# Reading a nanobody interface with a DUF2007 protein

The starting design is a 120-residue nanobody that sits against an acidic patch of helices and loops on its target, a DUF2007 domain-containing protein from Alphaproteobacteria.

Target sequence: MIAIIKTNNPVTMSFARSVLQDSDIGFFMADVNASILEGSVGAILIRLMIIDEDEADARKALIAAGLEKELEPPSK

Starting design: QVQLQESGGGLVQAGGSLRLSCAASGSTSGLGRMGWYRQAPGKQRELVAHSRLTMPPRYADSVKGRFTISRDNAKNTVYLQMNSLKPEDTAVYYCNARVRLGEGIFEEYWGQGTQVTVSS

The two are predicted to dock like this:
């Protein structure tokens, strides 16, 4: 499992999920609590998780949908 | 349960053409993406093409302009037209399908494979 997008923007997350669904790419969402990472009050980021095998297809679909700037760095 | 049945493989001369078919049967409600992968001896399985319901088809760079994927949704069948075949296209070709079970949830199915052999 890898995180393809991490965001606290619900519009971005909703759009990314619809792009993945239309491409028949499986996903689920996991939280990242910023206060755990830094010990401060912070935003909760949501991770959009996919299987590793789908990374290339997911990146292509999300780039084509205009979400390139939202993508996490490639896992390889 | 979905069953995938490939057909159309065989032996062909370089420069020739073949058309692969894959028919899905069984519980095909929610059938989404269908496509083709291939595996040559000693190599990793690689994507050839995906046919998607609402998106344009996707092709591997190595087959663009030579292979065309098409789909008959009434028959739950995907086709791969392979033109200008090269010896490098020799592989077992596998049909693949994803069935939508819910948001972000799919079940994946594979065919048994069909041999394509391109002689020089």
């Amino acid at each position: 499992m890898i995180a393809i997008i991490k965001t606290n923007n619900p519009v971005t997350m909703s759009f990314a999920r619809s792009v993945l669904q239309d491409s028949d790419i499986g996903f689920f969402m996991a939280d990242v609590n910023a206060s755990i990472l830094e010990g401060s009050v912070g935003a909760i980021l949501i991770r959009l998780m996919i299987i590793d095998e789908d990374e290339a297809d997911a990146r292509k679909a999300l780039i084509a949908a205009g979400l390139e700037k939202e993508l996490e760095p490639p896992s390889k | 349960q979905v069953q995938l049945q490939e057909s159309g493989g065989g032996l062909v001369q370089a420069g020739g053409s073949l058309r692969l078919s894959c028919a899905a049967s069984g519980s095909t409600s929610g059938l989404g993406r269908m496509g083709w992968y291939r595996q040559a001896p000693g190599k990793q399985r690689e994507l050839v093409a995906h046919s998607r319901l609402t998106m344009p088809p996707r092709y591997a760079d190595s087959v663009k302009g030579r292979f065309t994927i098409s789909r008959d949704n009434a028959k739950n069948t995907v086709y791969l037209q392979m033109n200008s075949l090269k010896p490098e296209d020799t592989a077992v070709y596998y049909c693949n399908a994803r069935v939508r079970l819910g948001e972000g949830i799919f079940e994946e199915y594979w065919g048994q494979g069909t041999q394509v052999t391109v002689s020089s």

Residues are numbered sequentially along each chain, not by an antibody scheme. Of the binder's three recognition loops, CDR3 lies along the target loop from Asp24 to Phe27, CDR1 reaches target Asp24 and Asp57, and CDR2 also meets Asp57. All structures and changes in binding here come from computation, not experiment. Each mutant is compared with its parent sequence, the best design up to that point.

## 1. Arg58Leu, Arg98Val and Gly104Tyr

Binder Arg58 (CDR2) and Arg98 (CDR3) form salt bridges with target Asp57 and Asp54 respectively, while the backbone of Gly104 (CDR3) hydrogen-bonds to target Gln21 and Phe27. Will these swaps let the binder engage the target more strongly?

No, predicted binding is far weaker. No reliable pose emerges, and lost charge pairing or crowding at position 104 could be responsible.

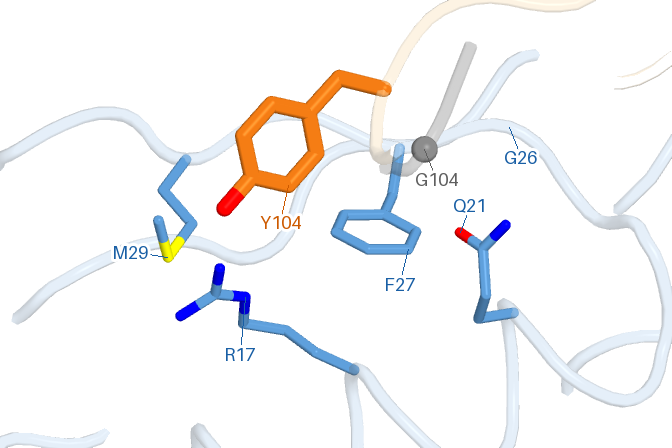
Gly104Tyr is overlaid on the parent's pose near target Gln21, Gly26 and Phe27, with the old residue gray, the new one orange and the target's residues blue. Dashes in these pictures mark polar contacts in a single prediction; a bond that most other predictions lack is treated as absent in the text.

## 2. Arg58Lys, Arg98Ile and Phe106Leu

The binder's Arg58 and Arg98 pair with target aspartates, and Phe106 (CDR3) rests against target Asp24, Ile25 and Gly26. Can these swaps be regarded as beneficial?

No, they are predicted to be highly detrimental, and the binder's placement becomes uncertain. Lysine keeps its position's charge whereas isoleucine does not, making position 98 a plausible but unproven cause.

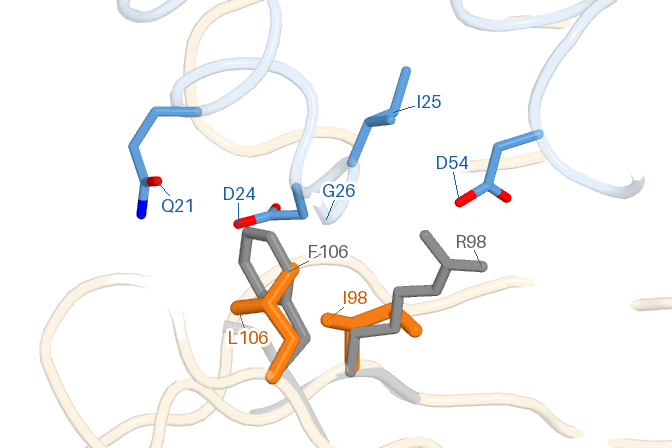
Phe106Leu and Arg98Ile are overlaid on the parent's pose beside target Asp24, Ile25, Gly26 and Asp54.

## 3. Gly32Arg, Thr54Ser and Phe106Tyr

Binder Gly32 (CDR1) only grazes target Asp24, Thr54 (CDR2) grazes target Asp22, and Phe106 covers the target loop. Do these swaps bring about stronger binding than the parent sequence has?

Yes, stronger binding is predicted, and this mutant becomes the parent sequence. Arg32 forms a salt bridge with target Asp24, while Tyr106 keeps the ring's packing and hydrogen-bonds to target Asp24 and the Gln21 backbone. Ser54 stays peripheral, and binder Arg33 loses its bonds to target Asp24 and Asp57. The added charge and hydroxyl probably suit the acidic loop, though this mutant cannot separate their effects.

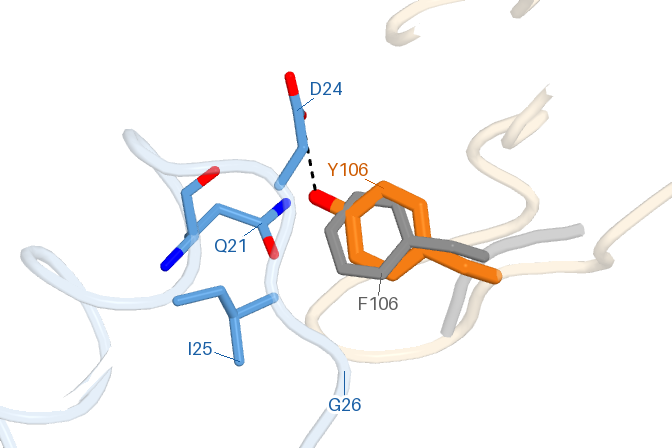
Phe106Tyr is shown with target Gln21, Asp24, Ile25 and Gly26.

## 4. Pro57Ser, Arg58Lys and Tyr106Leu

Binder Pro57 (CDR2) has no lasting target contact, Arg58 pairs with target Asp57 but lies near the like-charged target Lys60, and Tyr106 bonds to the target loop. Could these swaps boost binding?

No, they likely reduce it, according to the prediction. Lys58 scarcely reaches target Asp57, Ser57 remains out of contact, and Leu106 lies against target Ile25 and Gly26 without hydrogen bonds. The lost polar contacts may explain the decline.

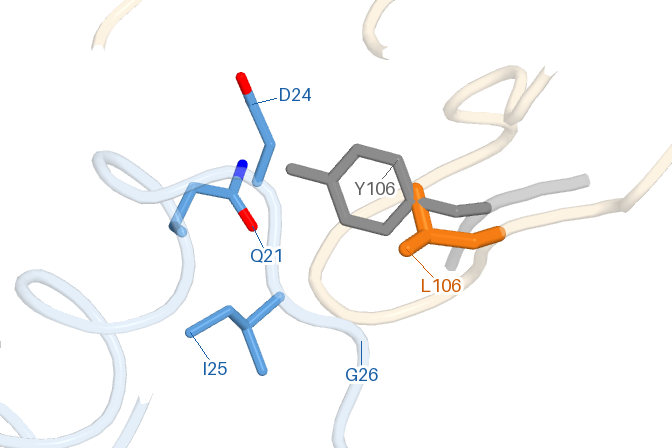
Tyr106Leu is shown with target Gln21, Asp24, Ile25 and Gly26.

## 5. Ser54Arg, Arg98Thr and Tyr106Arg

Binder Ser54 brushes target Asp22, Arg98 holds target Asp54 and the Asp24 backbone, and Tyr106 lies across the target loop. How would you characterise the effect of these swaps?

It is very unfavourable: computed binding suffers greatly, with no dependable pose. Extra net positive charge apparently cannot replace well-placed side chains, even on an acidic surface.

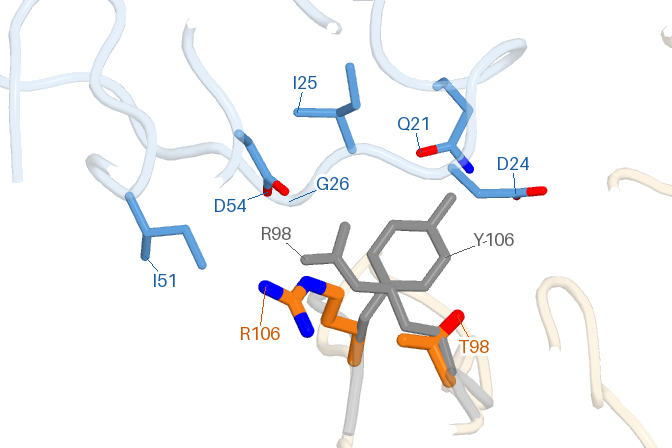
Tyr106Arg and Arg98Thr are overlaid on the parent's pose near target Asp24, Ile25, Gly26 and Asp54.

## 6. Arg33Tyr

Binder Arg33 (CDR1) now makes only glancing contact with target Asp54 and Asp57. Will tyrosine here let the binder engage more strongly?

No, it is predicted to bind about as strongly, so Arg33 stays. Tyr33 finds no steady partner. Binder His50 and Arg52 gain polar contacts while Arg98 and Arg100 lose bonds to the target backbone, changes that may cancel out.

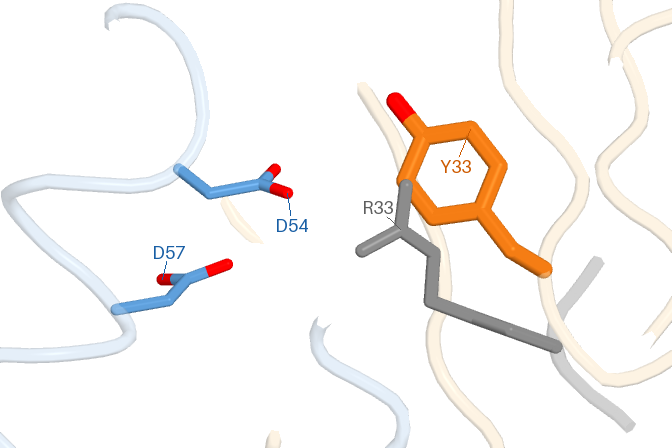
Arg33Tyr is shown with target Asp54 and Asp57.

## 7. Met55Val

Binder Met55 (CDR2) lightly touches target Asp22 and Ser23. Can valine here be regarded as beneficial?

Yes, it is predicted to be beneficial, and Val55 joins the parent sequence. Its own contact remains light, but neighbouring Ser54 now settles against target Asp22. The shorter, branched side chain may help CDR2 sit closer.

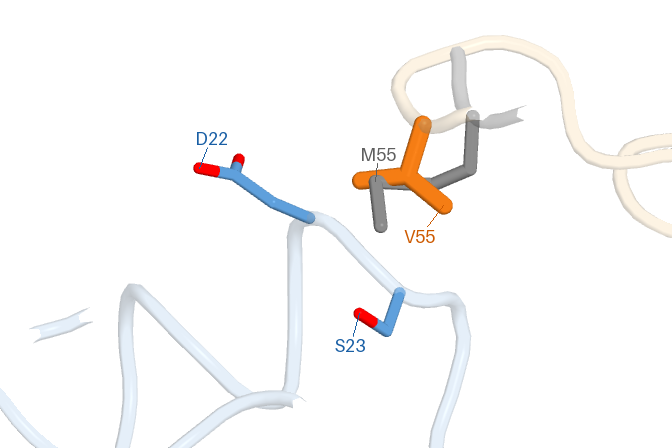
Met55Val is shown with target Asp22 and Ser23.

## 8. Arg52Tyr, Arg100Glu and Tyr106Asn

Binder Arg52 (CDR2) skims target Ser23 and Asp57. Arg100 (CDR3) contacts target Gln21 and forms a salt bridge with Asp24, to which binder Tyr106 also bonds. Do these swaps bring about stronger binding?

No, modelled binding weakens sharply, and the pose is unresolved. Glutamate would probably repel target Asp24, and asparagine offers much less packing surface than tyrosine.

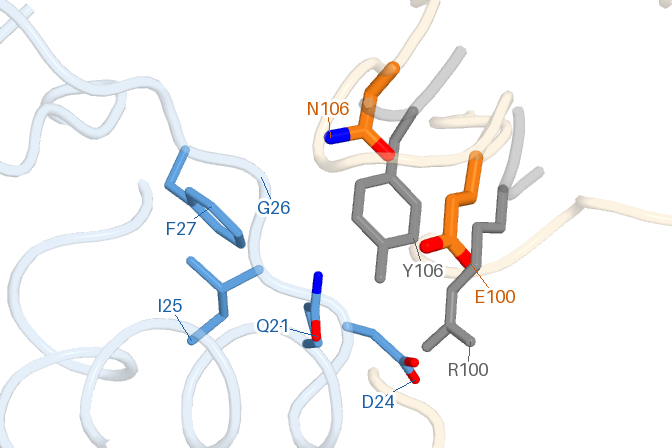
Tyr106Asn and Arg100Glu are shown with target Gln21 and Asp24 through Phe27.

## 9. Arg98Leu, Arg100Lys and Gly104Leu

Binder Arg98 and Arg100 pair with target Asp54 and Asp24 respectively, and Gly104 bonds backbone to backbone with target Phe27. Could these swaps tighten the binder's hold?

No, they are expected to loosen it greatly. Without a trustworthy pose the cause is uncertain, but the leucines remove a charge and add bulk close to the target backbone.

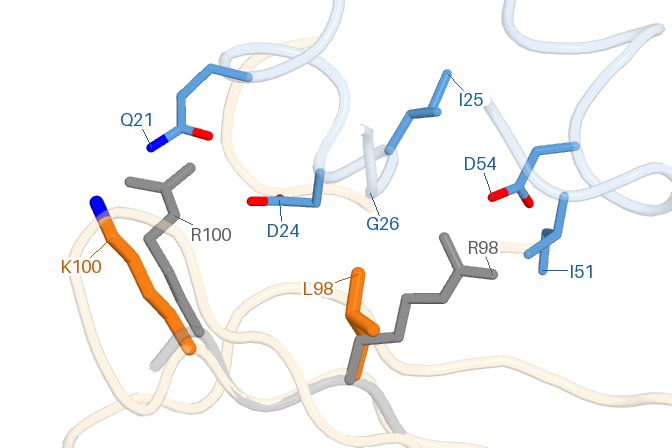
Arg98Leu and Arg100Lys are overlaid on the parent's pose near target Gln21, Asp24 and Asp54.

## 10. Arg32Leu, Gly104Arg and Tyr106Phe

Binder Arg32 and Tyr106 both make polar contact with target Asp24, while Gly104 meets the backbone of target Phe27. What effect do these swaps have?

The effect is strongly unfavourable: predicted binding suffers, and no clear arrangement emerges. Neither leucine nor phenylalanine offers target Asp24 a polar side chain, and arginine may not fit at position 104.

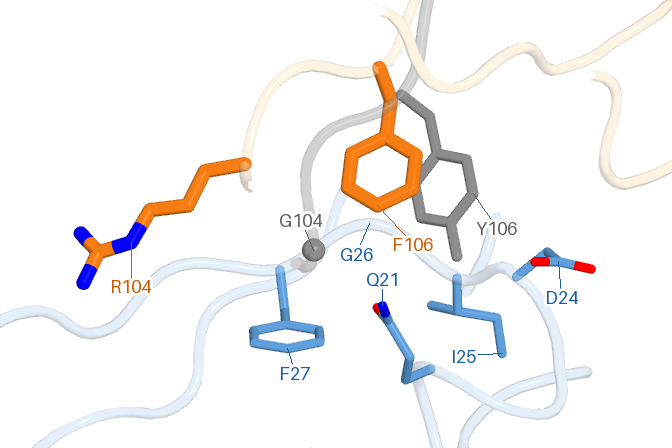
Tyr106Phe and Gly104Arg are overlaid on the parent's pose near target Gln21, Asp24 and Phe27.

## 11. Leu53Val

Binder Leu53 (CDR2) only just reaches target Asp24. Will valine let the binder engage more strongly?

No, computed binding is about the same, and the parent sequence keeps leucine. Although binder Tyr106 regains a hydrogen bond to the target's Gln21 backbone, Val53 is just as marginal as leucine, which probably explains the indifference.

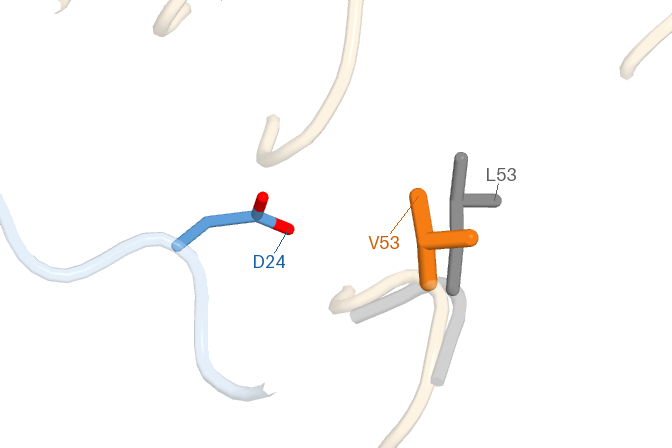
Leu53Val is shown with target Asp24.

## 12. Gly104Asn

Binder Gly104 hydrogen-bonds to target Phe27 through backbone atoms. Can adding an asparagine side chain be regarded as beneficial?

No, it is predicted to be severely detrimental, leaving no credible pose. This site probably needs glycine's small size or its freedom to adopt unusual backbone angles. That also fits the losses in mutants carrying tyrosine, leucine or arginine here.

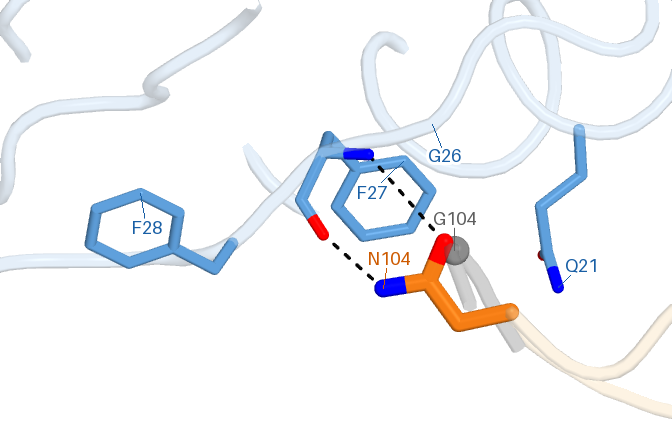
Gly104Asn is shown with target Gln21, Gly26, Phe27 and Phe28.

## 13. Arg32Lys, Leu53Tyr and Arg98Asn

Binder Arg32 pairs with target Asp24, Leu53 brushes that same residue, and Arg98 links its backbone to target Asp54. Do these swaps give stronger binding than the parent sequence?

No, predicted binding weakens greatly, and the binder cannot be placed reliably. Losing Arg98 again accompanies a large decline, though the other swaps may contribute.

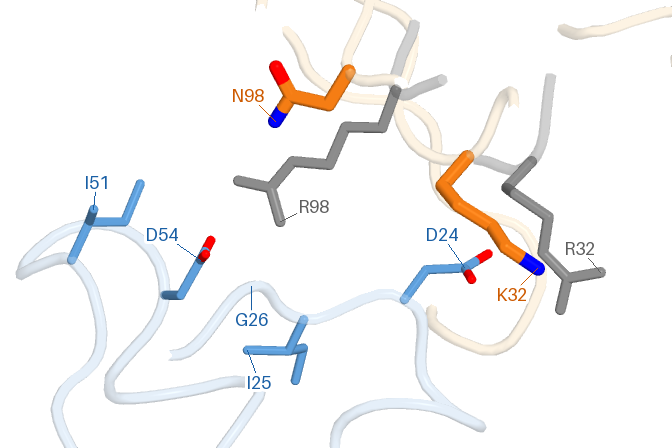
Arg98Asn and Arg32Lys are shown with target Asp24, Ile25, Ile51 and Asp54.

## 14. Tyr106Leu

Binder Tyr106 covers target Asp24, Ile25 and Gly26 and hydrogen-bonds to Asp24. Could leucine alone boost binding?

No, it is expected to reduce binding. Leu106 covers the same residues but cannot make that bond. Binder Tyr37 and Arg52 gain contacts while Ser54 and Arg98 lose some, and the rearrangement apparently fails to make up for the missing tyrosine.

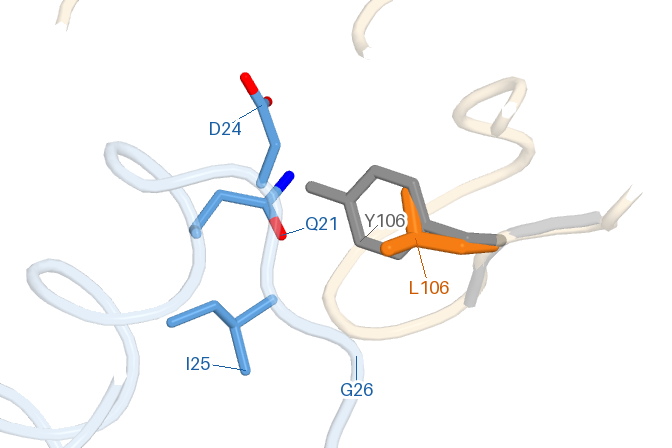
Tyr106Leu is shown against target Gln21, Asp24, Ile25 and Gly26.

## 15. Tyr106Phe

Binder Tyr106 presents its ring to the target loop and its hydroxyl to target Asp24. What is the effect of removing only the hydroxyl?

It is unfavourable: modelled binding suffers. Phe106 keeps the packing but lacks the hydrogen bond, and binder Arg100 loses its salt bridge with target Asp24. This suggests that the hydroxyl supports a polar network and contributes to the gain in mutant 3.

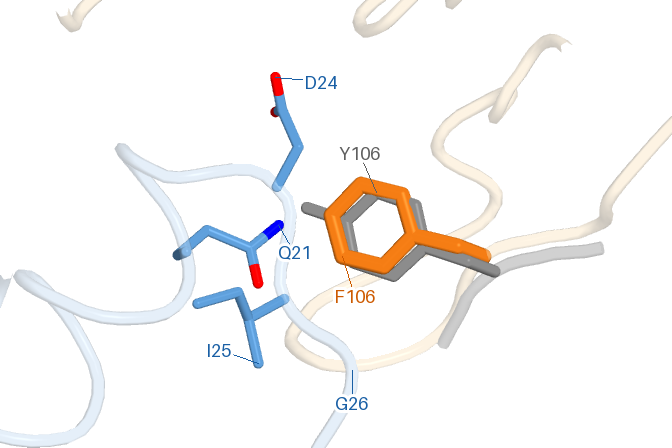
Tyr106Phe is shown with target Gln21, Asp24, Ile25 and Gly26.

## 16. His50Phe, Arg52Gly and Leu53Val

These CDR2 residues all make faint contacts: His50 with target Asp57, Arg52 with target Ser23 and Asp57, and Leu53 with target Asp24. Will the swaps let the binder engage more strongly?

Yes, predicted binding is far stronger, and all three are kept. Phe50 rests against target Asp57, Gly52 has no steady contact, and Val53 stays marginal. Binder Arg33 now bonds to the target's Ser23 backbone, lies against Asp24 and pairs with Asp57. Binder Arg58 gives up its packing on target Asp57 but is no longer close to target Lys60.

Removing Arg52 may give Arg33 room and ease repulsion among the binder's arginines. Since Leu53Val alone is neutral, the other swaps are the likelier contributors, though neither is tested alone.

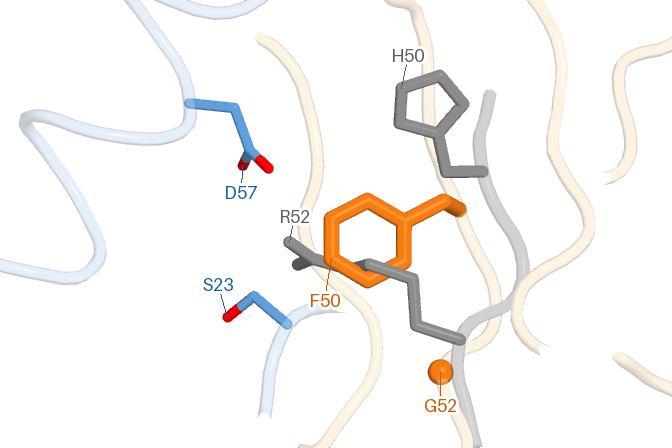
His50Phe and Arg52Gly are shown with target Ser23 and Asp57.

## What this target wants from a binder

Mutant 16 is the best design overall, with far stronger predicted binding than the start. It carries Gly32Arg, His50Phe, Arg52Gly, Leu53Val, Thr54Ser, Met55Val and Phe106Tyr.

Final design: QVQLQESGGGLVQAGGSLRLSCAASGSTSGLRRMGWYRQAPGKQRELVAFSGVSVPPRYADSVKGRFTISRDNAKNTVYLQMNSLKPEDTAVYYCNARVRLGEGIYEEYWGQGTQVTVSS

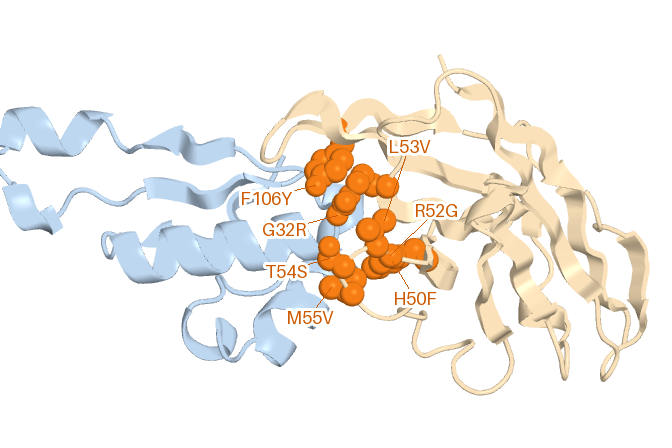
The final complex shows the target in pale blue and the binder in pale orange, with side chains that differ from the start as orange spheres.

The predictions favor arginines placed to meet the target's aspartates: binder Arg32 and Arg100 at target Asp24, Arg98 at target Asp54, and Arg33 and Arg58 at target Asp57. Every mutant lacking Arg98 fares far worse, although each carries other swaps. In the final model, the binder's framework extends this charge pairing, with Arg45 at target Glu53 and Asp61 at target Lys60.

Along the target loop, single swaps give the clearest guidance: the predictions favor glycine at binder position 104 for backbone pairing, and tyrosine at 106 for packing combined with hydrogen bonding. In CDR2 they favor a compact valine at 55 and, as a combination, phenylalanine at 50 with glycine at 52, while 53 tolerates leucine or valine. They argue against a side chain at 104, loss of the tyrosine hydroxyl at 106 and, less directly, neutral residues at 98 or an acidic one at 100.